# A minibinder for a Micromonospora flavin reductase

The site on this flavin reductase from Micromonospora posed a problem of mixed chemistry. Leucines and isoleucines, which gain from being shielded from water, lay among arginines and glutamates, whose charges are costly to bury without a partner. A binder of 93 residues had to accommodate both kinds of surface.

Target sequence: MPATRWRTRGGPPVAHTATGPSWRCDACGQDWPCPALRAIPTDAARRATLIPEFSRITRRAIRDLRGRPGGPDPVAVVRRFLWFLPLTDEEARAIALRLR

Starting binder sequence: MSLKNLSKKDKFPRIMSRGVLSAVLKGGSEKDLEKYLEKELPKIMSKKNVKKAVKKGKKKYEAFRKGEEDPSDEELENLLKIIAEKDAPNFVQ

In silico complex, binder last:
């Protein structure tokens, strides 16, 4: 399944993607993953696709975001970038501590 | 692709990561890790190789527990797959 529905040249659709260090959505300007991306249902097949990508992204996002004044704590970053997993508080904290 | 269809080379890192990281994350002991590995690894390898892998897992457990090592991208990936599998039926609501 493609990461976005729109990679055509039929019009100028902007994919809901982002890169560091800001992690702002290229399409809507909101903190990424944005509501449009998070609204897409996640079944087992989609989770299997997301996991390799977001394991790497989450590590990078913690590095990018943790040092900013007023920035989110690492647990919040873990929950934001792994939104598709129902992490317990213990799991989210442990992941955040190990991904410094 | 389901877990049942994974090759031996794909199952080994999942079992190792599951054992080590679950024990560390849930406050499990080295003994808990050993029990898990001795239950699961014989399904994919010989008894001699199980002993070697258990020793390797104990070393990894200590390194993570002491904070001397962070999980690799692959180890994190395997942990997240375990979390996703555990929770897949819970999204039926």

All structures and effects described here were predicted by a structural model and, though likely, have not been verified by experiment.

In the starting design, the binder's fourth helix ran across target residues Ile51, Pro52, Ser55, Leu82, Leu85 and Leu87. The loop before that helix approached the target's Arg59 and Arg98, and the binder's first helix met the target's Ala94. Each variant was made from the best design so far and compared with it, and every swap was in the binder.

1. The first variant combined Asp70Gln and Asp87Trp, both in loops. Asp70 had only grazed target Arg98, and Asp87 had no lasting contact with the target. Predicted binding was about the same, and neither swap was kept. Gln70 brushed target Arg59, Arg98, Leu99 and Arg100, while Trp87 rested against target Pro86, contacts that were perhaps too peripheral to matter.

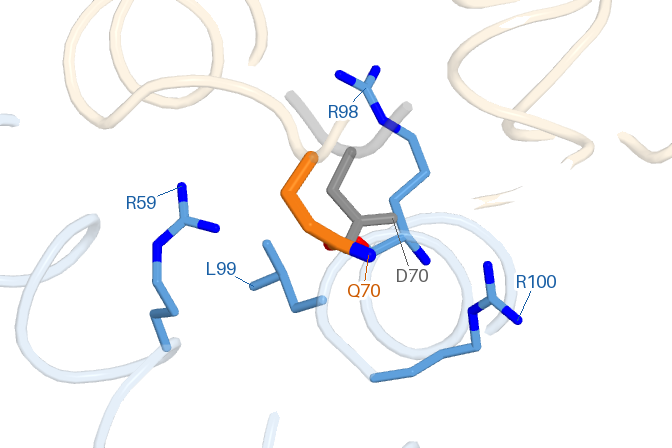
Asp70Gln is shown with the old side chain in gray, the new one in orange, and target Arg59, Arg98, Leu99 and Arg100 in blue. Only one of the repeated predictions is pictured each time, with dashes for its possible hydrogen bonds; the text counts only contacts that most of the models share.

2. Leu80Arg replaced a leucine of the fourth helix that had nestled among target Ile51, Ser55, Leu82 and Leu85. The swap was predicted to destabilize the complex and was dropped. The variant could not be placed reliably on the target, but a likely cause was the cost of bringing a charge into a largely nonpolar patch.

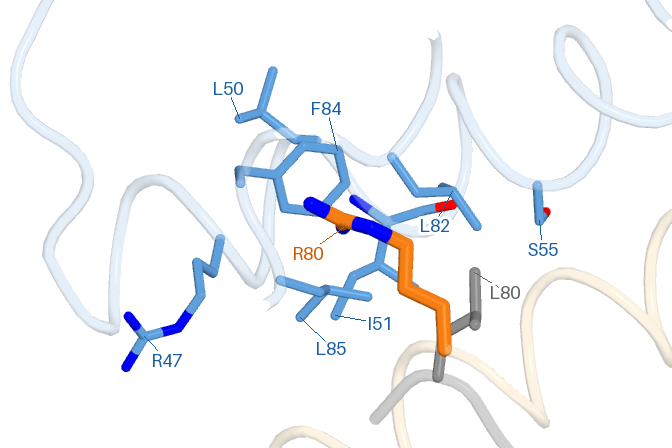
Leu80Arg is laid onto the earlier design's pose, near target Ile51, Ser55, Leu82 and Leu85.

3. Lys26Asn was paired with Leu80Glu. Lys26, in the first helix, had made slight contact with target Glu90, and Leu80 had covered the nonpolar patch. Predicted affinity was lower, so the starting design stayed. No dependable arrangement of the complex emerged. With charges of both signs now tried at position 80, the loss of its hydrophobic side chain was a plausible explanation, although Lys26Asn may have contributed.

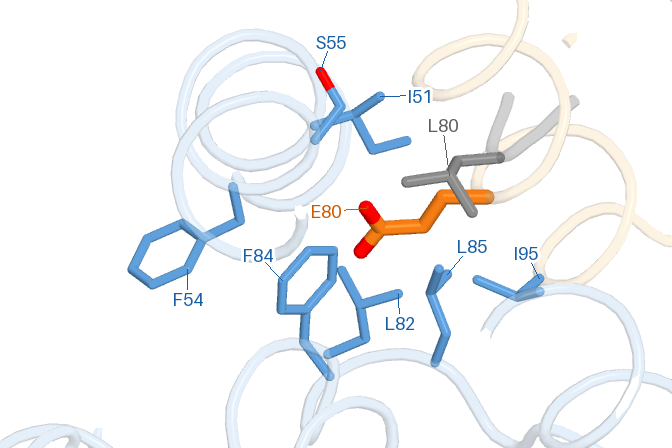
Leu80Glu is superimposed on the earlier design's pose, with target Ile51, Phe54, Leu82, Leu85 and Ile95.

4. Leu76Asn and Asp87Ile came together. Leu76, a helical turn from Leu80, had lain against target Ser55 and Leu99, whereas Asp87 had no regular partner. The result was a predicted loss, and the pair was set aside. The new contacts were uncertain, but a small polar amide would probably cover target Leu99 less well than leucine had.

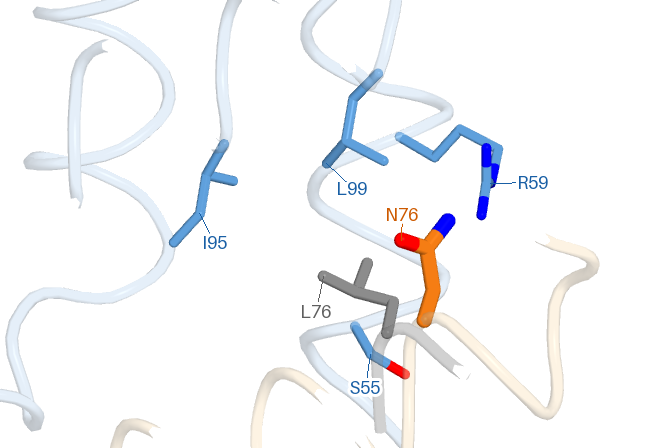
Leu76Asn is laid onto the earlier design's pose, beside target Ser55, Arg59, Ile95 and Leu99.

5. Asp87Ile was then made alone, at the loop position that had lacked a steady contact. Predicted affinity was essentially unchanged, and the swap was not retained. Its placement remained doubtful, yet the comparison pointed to Leu76Asn as the likelier source of the preceding loss.

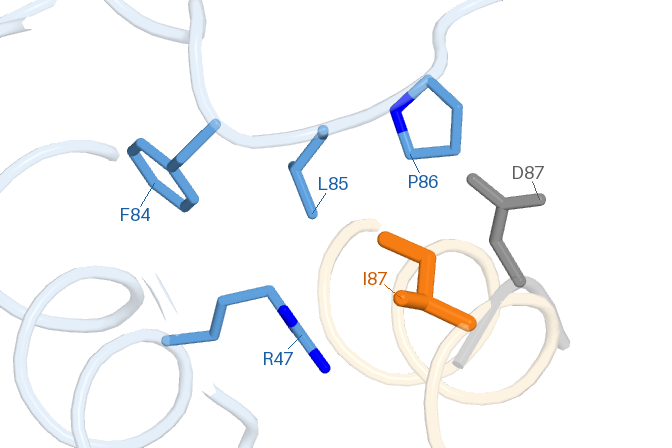
Asp87Ile appears with target Arg47, Phe84, Leu85 and Pro86.

6. Ala88Gln lengthened the next loop residue, which had also made no consistent contact with the target. There was no clear predicted gain or loss, and alanine stayed. The glutamine just reached target Glu91, apparently too lightly to add anything.

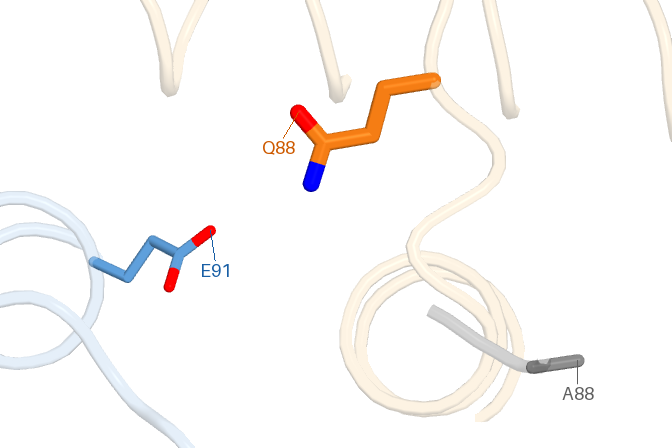
Ala88Gln is shown near target Glu91, with the old binder laid onto the new pose.

7. Leu25Lys put a positive charge in the first helix, where leucine had touched target Ala94. Predicted binding held level, and the swap was not adopted. Lys25 formed a salt bridge with target Glu91, and binder Val24, Phe64 and Leu80 gained contacts with target Ala94, Arg98 and Ile95, respectively. The cost of stripping water from the paired charges may have offset these additions.

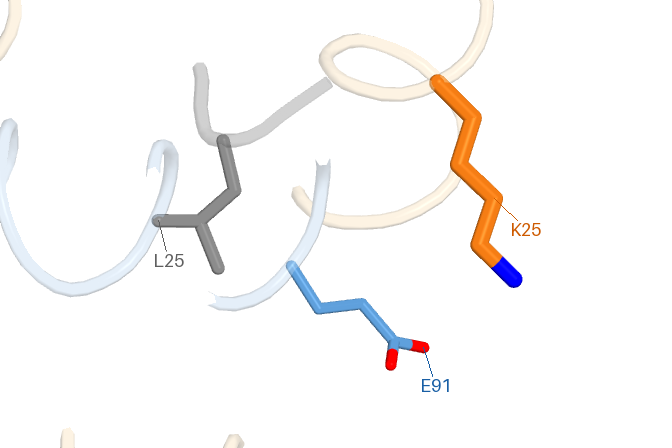
Leu25Lys is shown beside target Glu91, with the old binder superimposed on the new pose.

8. Glu77Leu removed a charge from the fourth helix, at a residue that had leaned on target Pro52. Predicted binding was weaker, and glutamate was retained. The model gave no trustworthy placement for the variant, and the earlier contact did not explain the loss, since leucine can ordinarily sit well against proline.

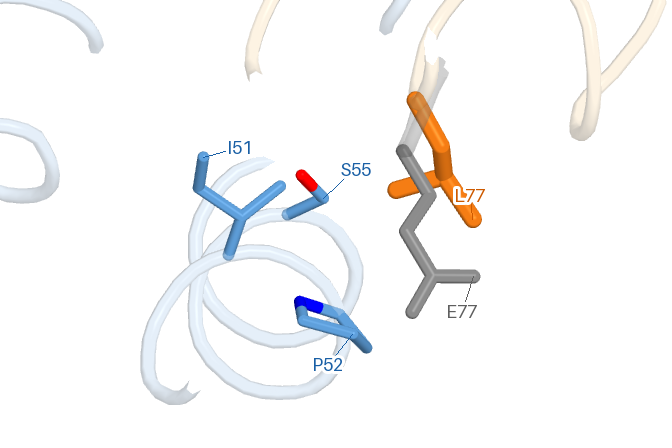
Glu77Leu appears with target Ile51, Pro52 and Ser55.

9. Leu25Met was combined with Asp73Ser. Leu25 had contacted target Ala94, and Asp73, in the fourth helix, had formed a salt bridge with target Arg59. The complex was predicted to be about as stable as before, so neither swap went forward. Met25 lay against target Glu91 and Ala94, while Ser73 scarcely reached Arg59. Either the salt bridge was worth little or the two changes compensated for each other.

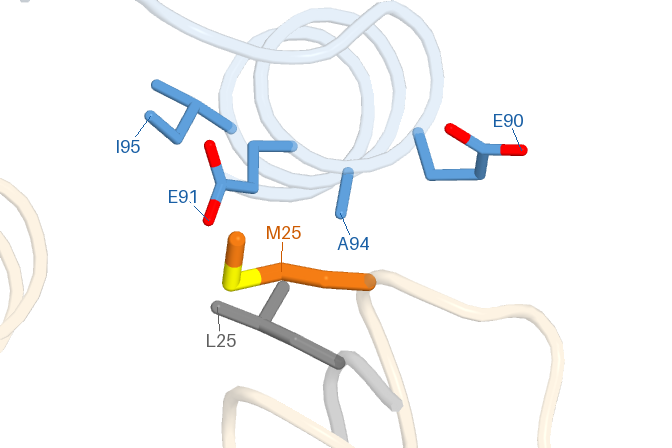
Leu25Met is drawn with target Glu90, Glu91, Ala94 and Ile95.

10. Pro71Phe altered the loop before the fourth helix, where proline had rested on target Arg98 and made a backbone hydrogen bond to target Arg59. The predicted gain was large, and this variant became the best design so far. Phe71 kept both interactions and added a hydrogen bond between its backbone and that of Arg98. Binder Phe64 also came against Arg98, and binder Leu79 against target Ile95. Proline lacks an amide hydrogen and restricts the chain, so replacing it may have allowed the backbones to pair, while the aromatic ring offered the arginine a broader surface.

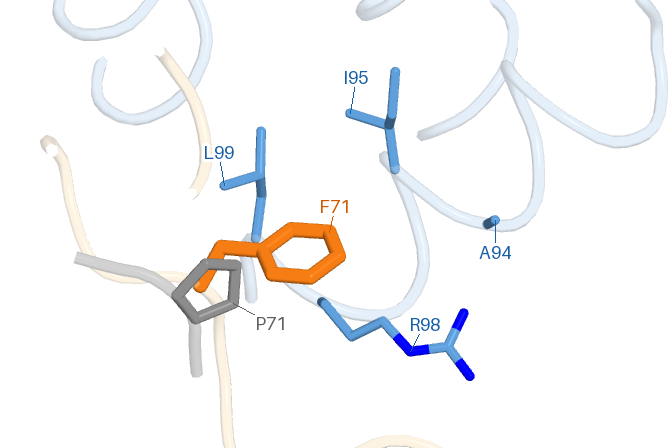
Pro71Phe is drawn with target Ala94, Ile95, Arg98 and Leu99.

11. Leu25Arg and Leu80Met were introduced into the Phe71 design. There Leu25 had touched target Glu91, and Leu80 had still sat among target Ile51, Ser55, Leu82 and Leu85. Predicted affinity was far lower, and both swaps were discarded. The variant's position on the target was unresolved. Flexible methionine may have fitted the patch less well than branched leucine, or arginine may have been too bulky at position 25, but neither swap was tested alone.

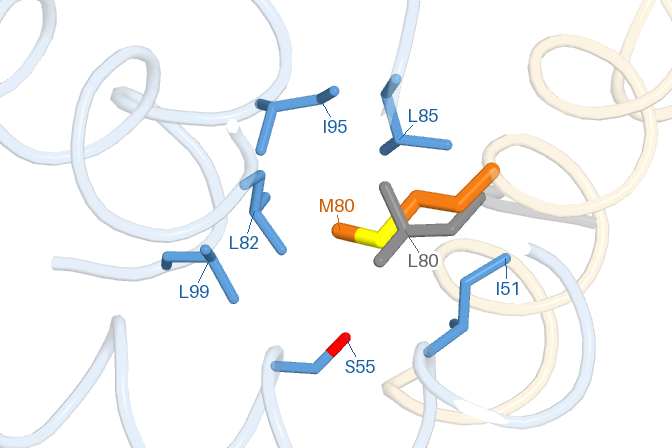
Leu80Met appears among target Ile51, Ser55, Leu82, Leu85, Ile95 and Leu99.

12. Leu25Val shortened the side chain that had lain against target Glu91. It was predicted to stabilize the complex and joined Phe71 in the best design so far. Val25 settled against target Ala94, while binder Phe64 lost its packing contact with target Arg98. A compact side chain may have let the first helix sit more comfortably, in keeping with the lack of gain in variants carrying the longer lysine, methionine or arginine.

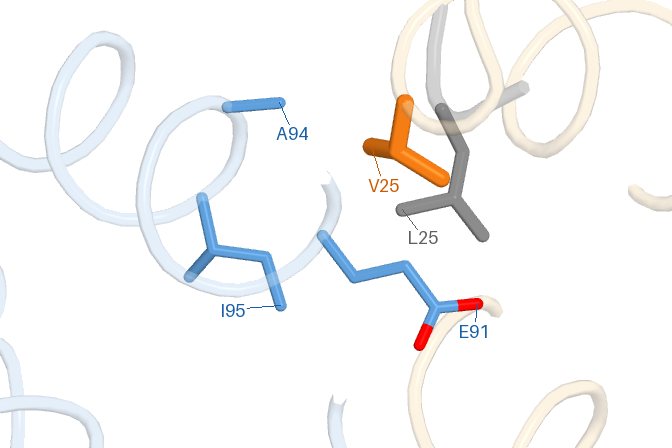
Leu25Val is shown with target Glu91, Ala94 and Ile95.

13. Arg65Leu changed a residue of the third helix that had only skimmed target Arg98. Predicted binding was neither clearly stronger nor weaker, and arginine remained. Leucine made similarly faint contact, which suggested that any repulsion between the two arginines had been minor.

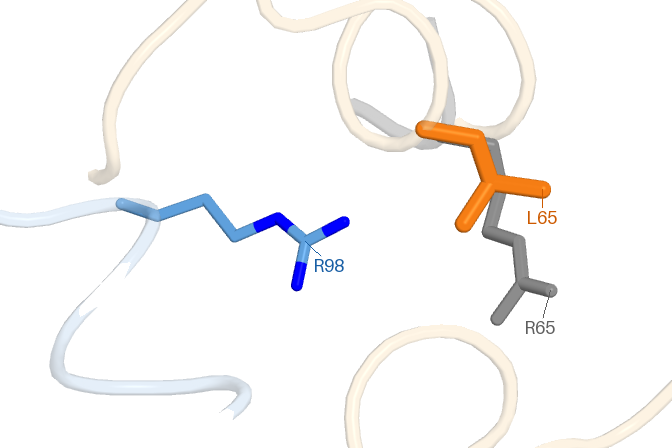
Arg65Leu is drawn beside target Arg98.

14. Phe64Leu and Asp70Phe were made together. Phe64, in the third helix, had hydrogen-bonded to target Arg98 through its backbone. Asp70 by now lay against target Arg98 and Arg100, with a salt bridge to Arg100 and a hydrogen bond to that residue's backbone. Predicted affinity was higher, and both swaps entered the best design so far. Leu64 preserved the backbone bond, and Phe70 contacted both arginines without the aspartate's polar links. Binder Phe71 gained contact with target Leu99, while binder Gly67 lost a backbone hydrogen bond to Arg100. An aromatic ring against arginines may have outweighed the lost polar bonds, although the two swaps could not be credited separately.

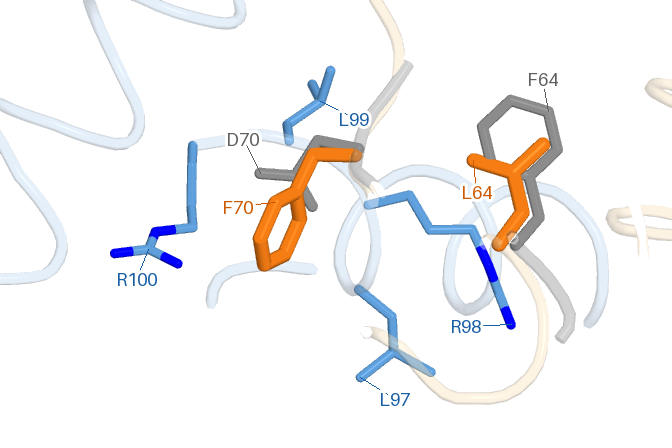
Asp70Phe and Phe64Leu appear with target Leu97, Arg98, Leu99 and Arg100.

15. Asp73Glu added a methylene group to the acid that had paired with target Arg59. Predicted affinity hardly moved, and aspartate was kept. Glu73 made only glancing contact with Arg59. This salt bridge had now been lost twice without evident cost, so it probably contributed little.

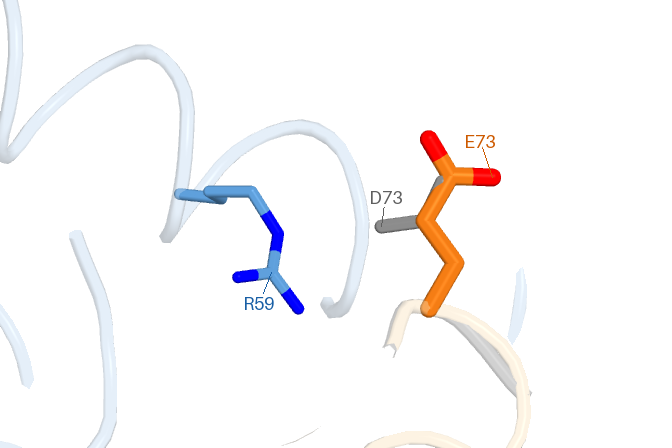
Asp73Glu is shown next to target Arg59.

16. Gly27Asn was paired with Leu64Ser. Both old residues had made backbone hydrogen bonds, Gly27 from the loop after the first helix to target Glu90, and Leu64 to target Arg98. Predicted binding was much weaker, and the variant was rejected. Asn27 touched Glu90 but lacked the hydrogen bond. Ser64 kept its backbone bond and added another hydrogen bond to Arg98, while binder Phe71 lost contact with target Leu99. The loop may have needed glycine's conformational freedom, or leucine may have supported the packing around Phe71; the two effects could not be separated.

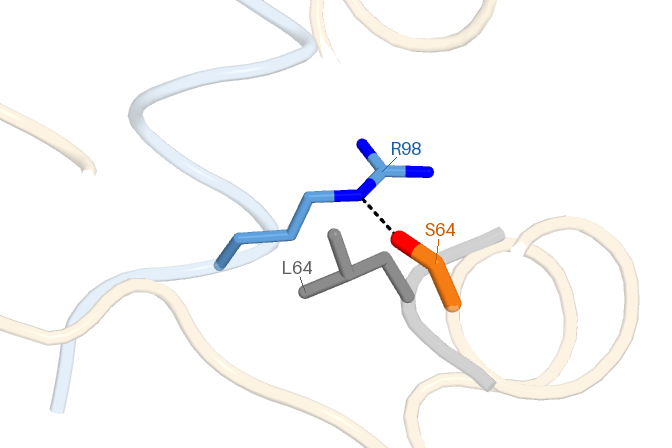
Leu64Ser is drawn with target Arg98.

The best design overall was variant 14, which carried Leu25Val, Phe64Leu, Asp70Phe and Pro71Phe. Its predicted binding was far stronger than that of the starting design, and its interface was modelled with confidence.

Final binder sequence: MSLKNLSKKDKFPRIMSRGVLSAVVKGGSEKDLEKYLEKELPKIMSKKNVKKAVKKGKKKYEALRKGEEFFSDEELENLLKIIAEKDAPNFVQ

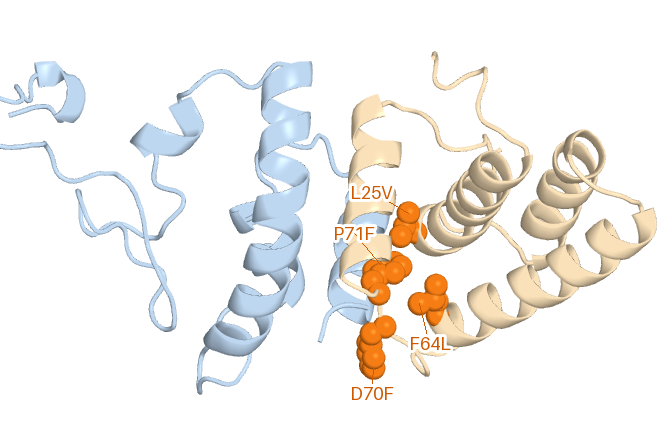
The whole final complex is shown with the target in pale blue, the binder in pale orange, and the side chains that differ from the start as orange spheres.

Against this target, the predictions favored a nonpolar face on the binder's fourth helix. Leu80 covered target Ile51, Leu82 and Leu85, and Leu76 met target Ser55 and Leu99, with binder Leu79 and Ile83 extending the contact. In the preceding loop, they favored phenylalanine over proline at position 71, with its backbone bonded to target Arg59 and Arg98. A second phenylalanine at position 70, against target Arg98 and Arg100, was favored in company with Leu64. In the first helix, compact valine at position 25 best suited the surface at target Glu91 and Ala94.

The predictions argued against a charge at binder position 80, a small polar residue at 76 and leucine at 77, and strongly against the pairs Leu25Arg with Leu80Met and Gly27Asn with Leu64Ser. The swaps tried at positions 65, 73, 87 and 88 appeared to matter little. Despite the site's many charges, predicted affinity seemed to depend less on salt bridges than on well-fitted nonpolar side chains, aromatic rings beside the target's arginines, and backbone hydrogen bonds.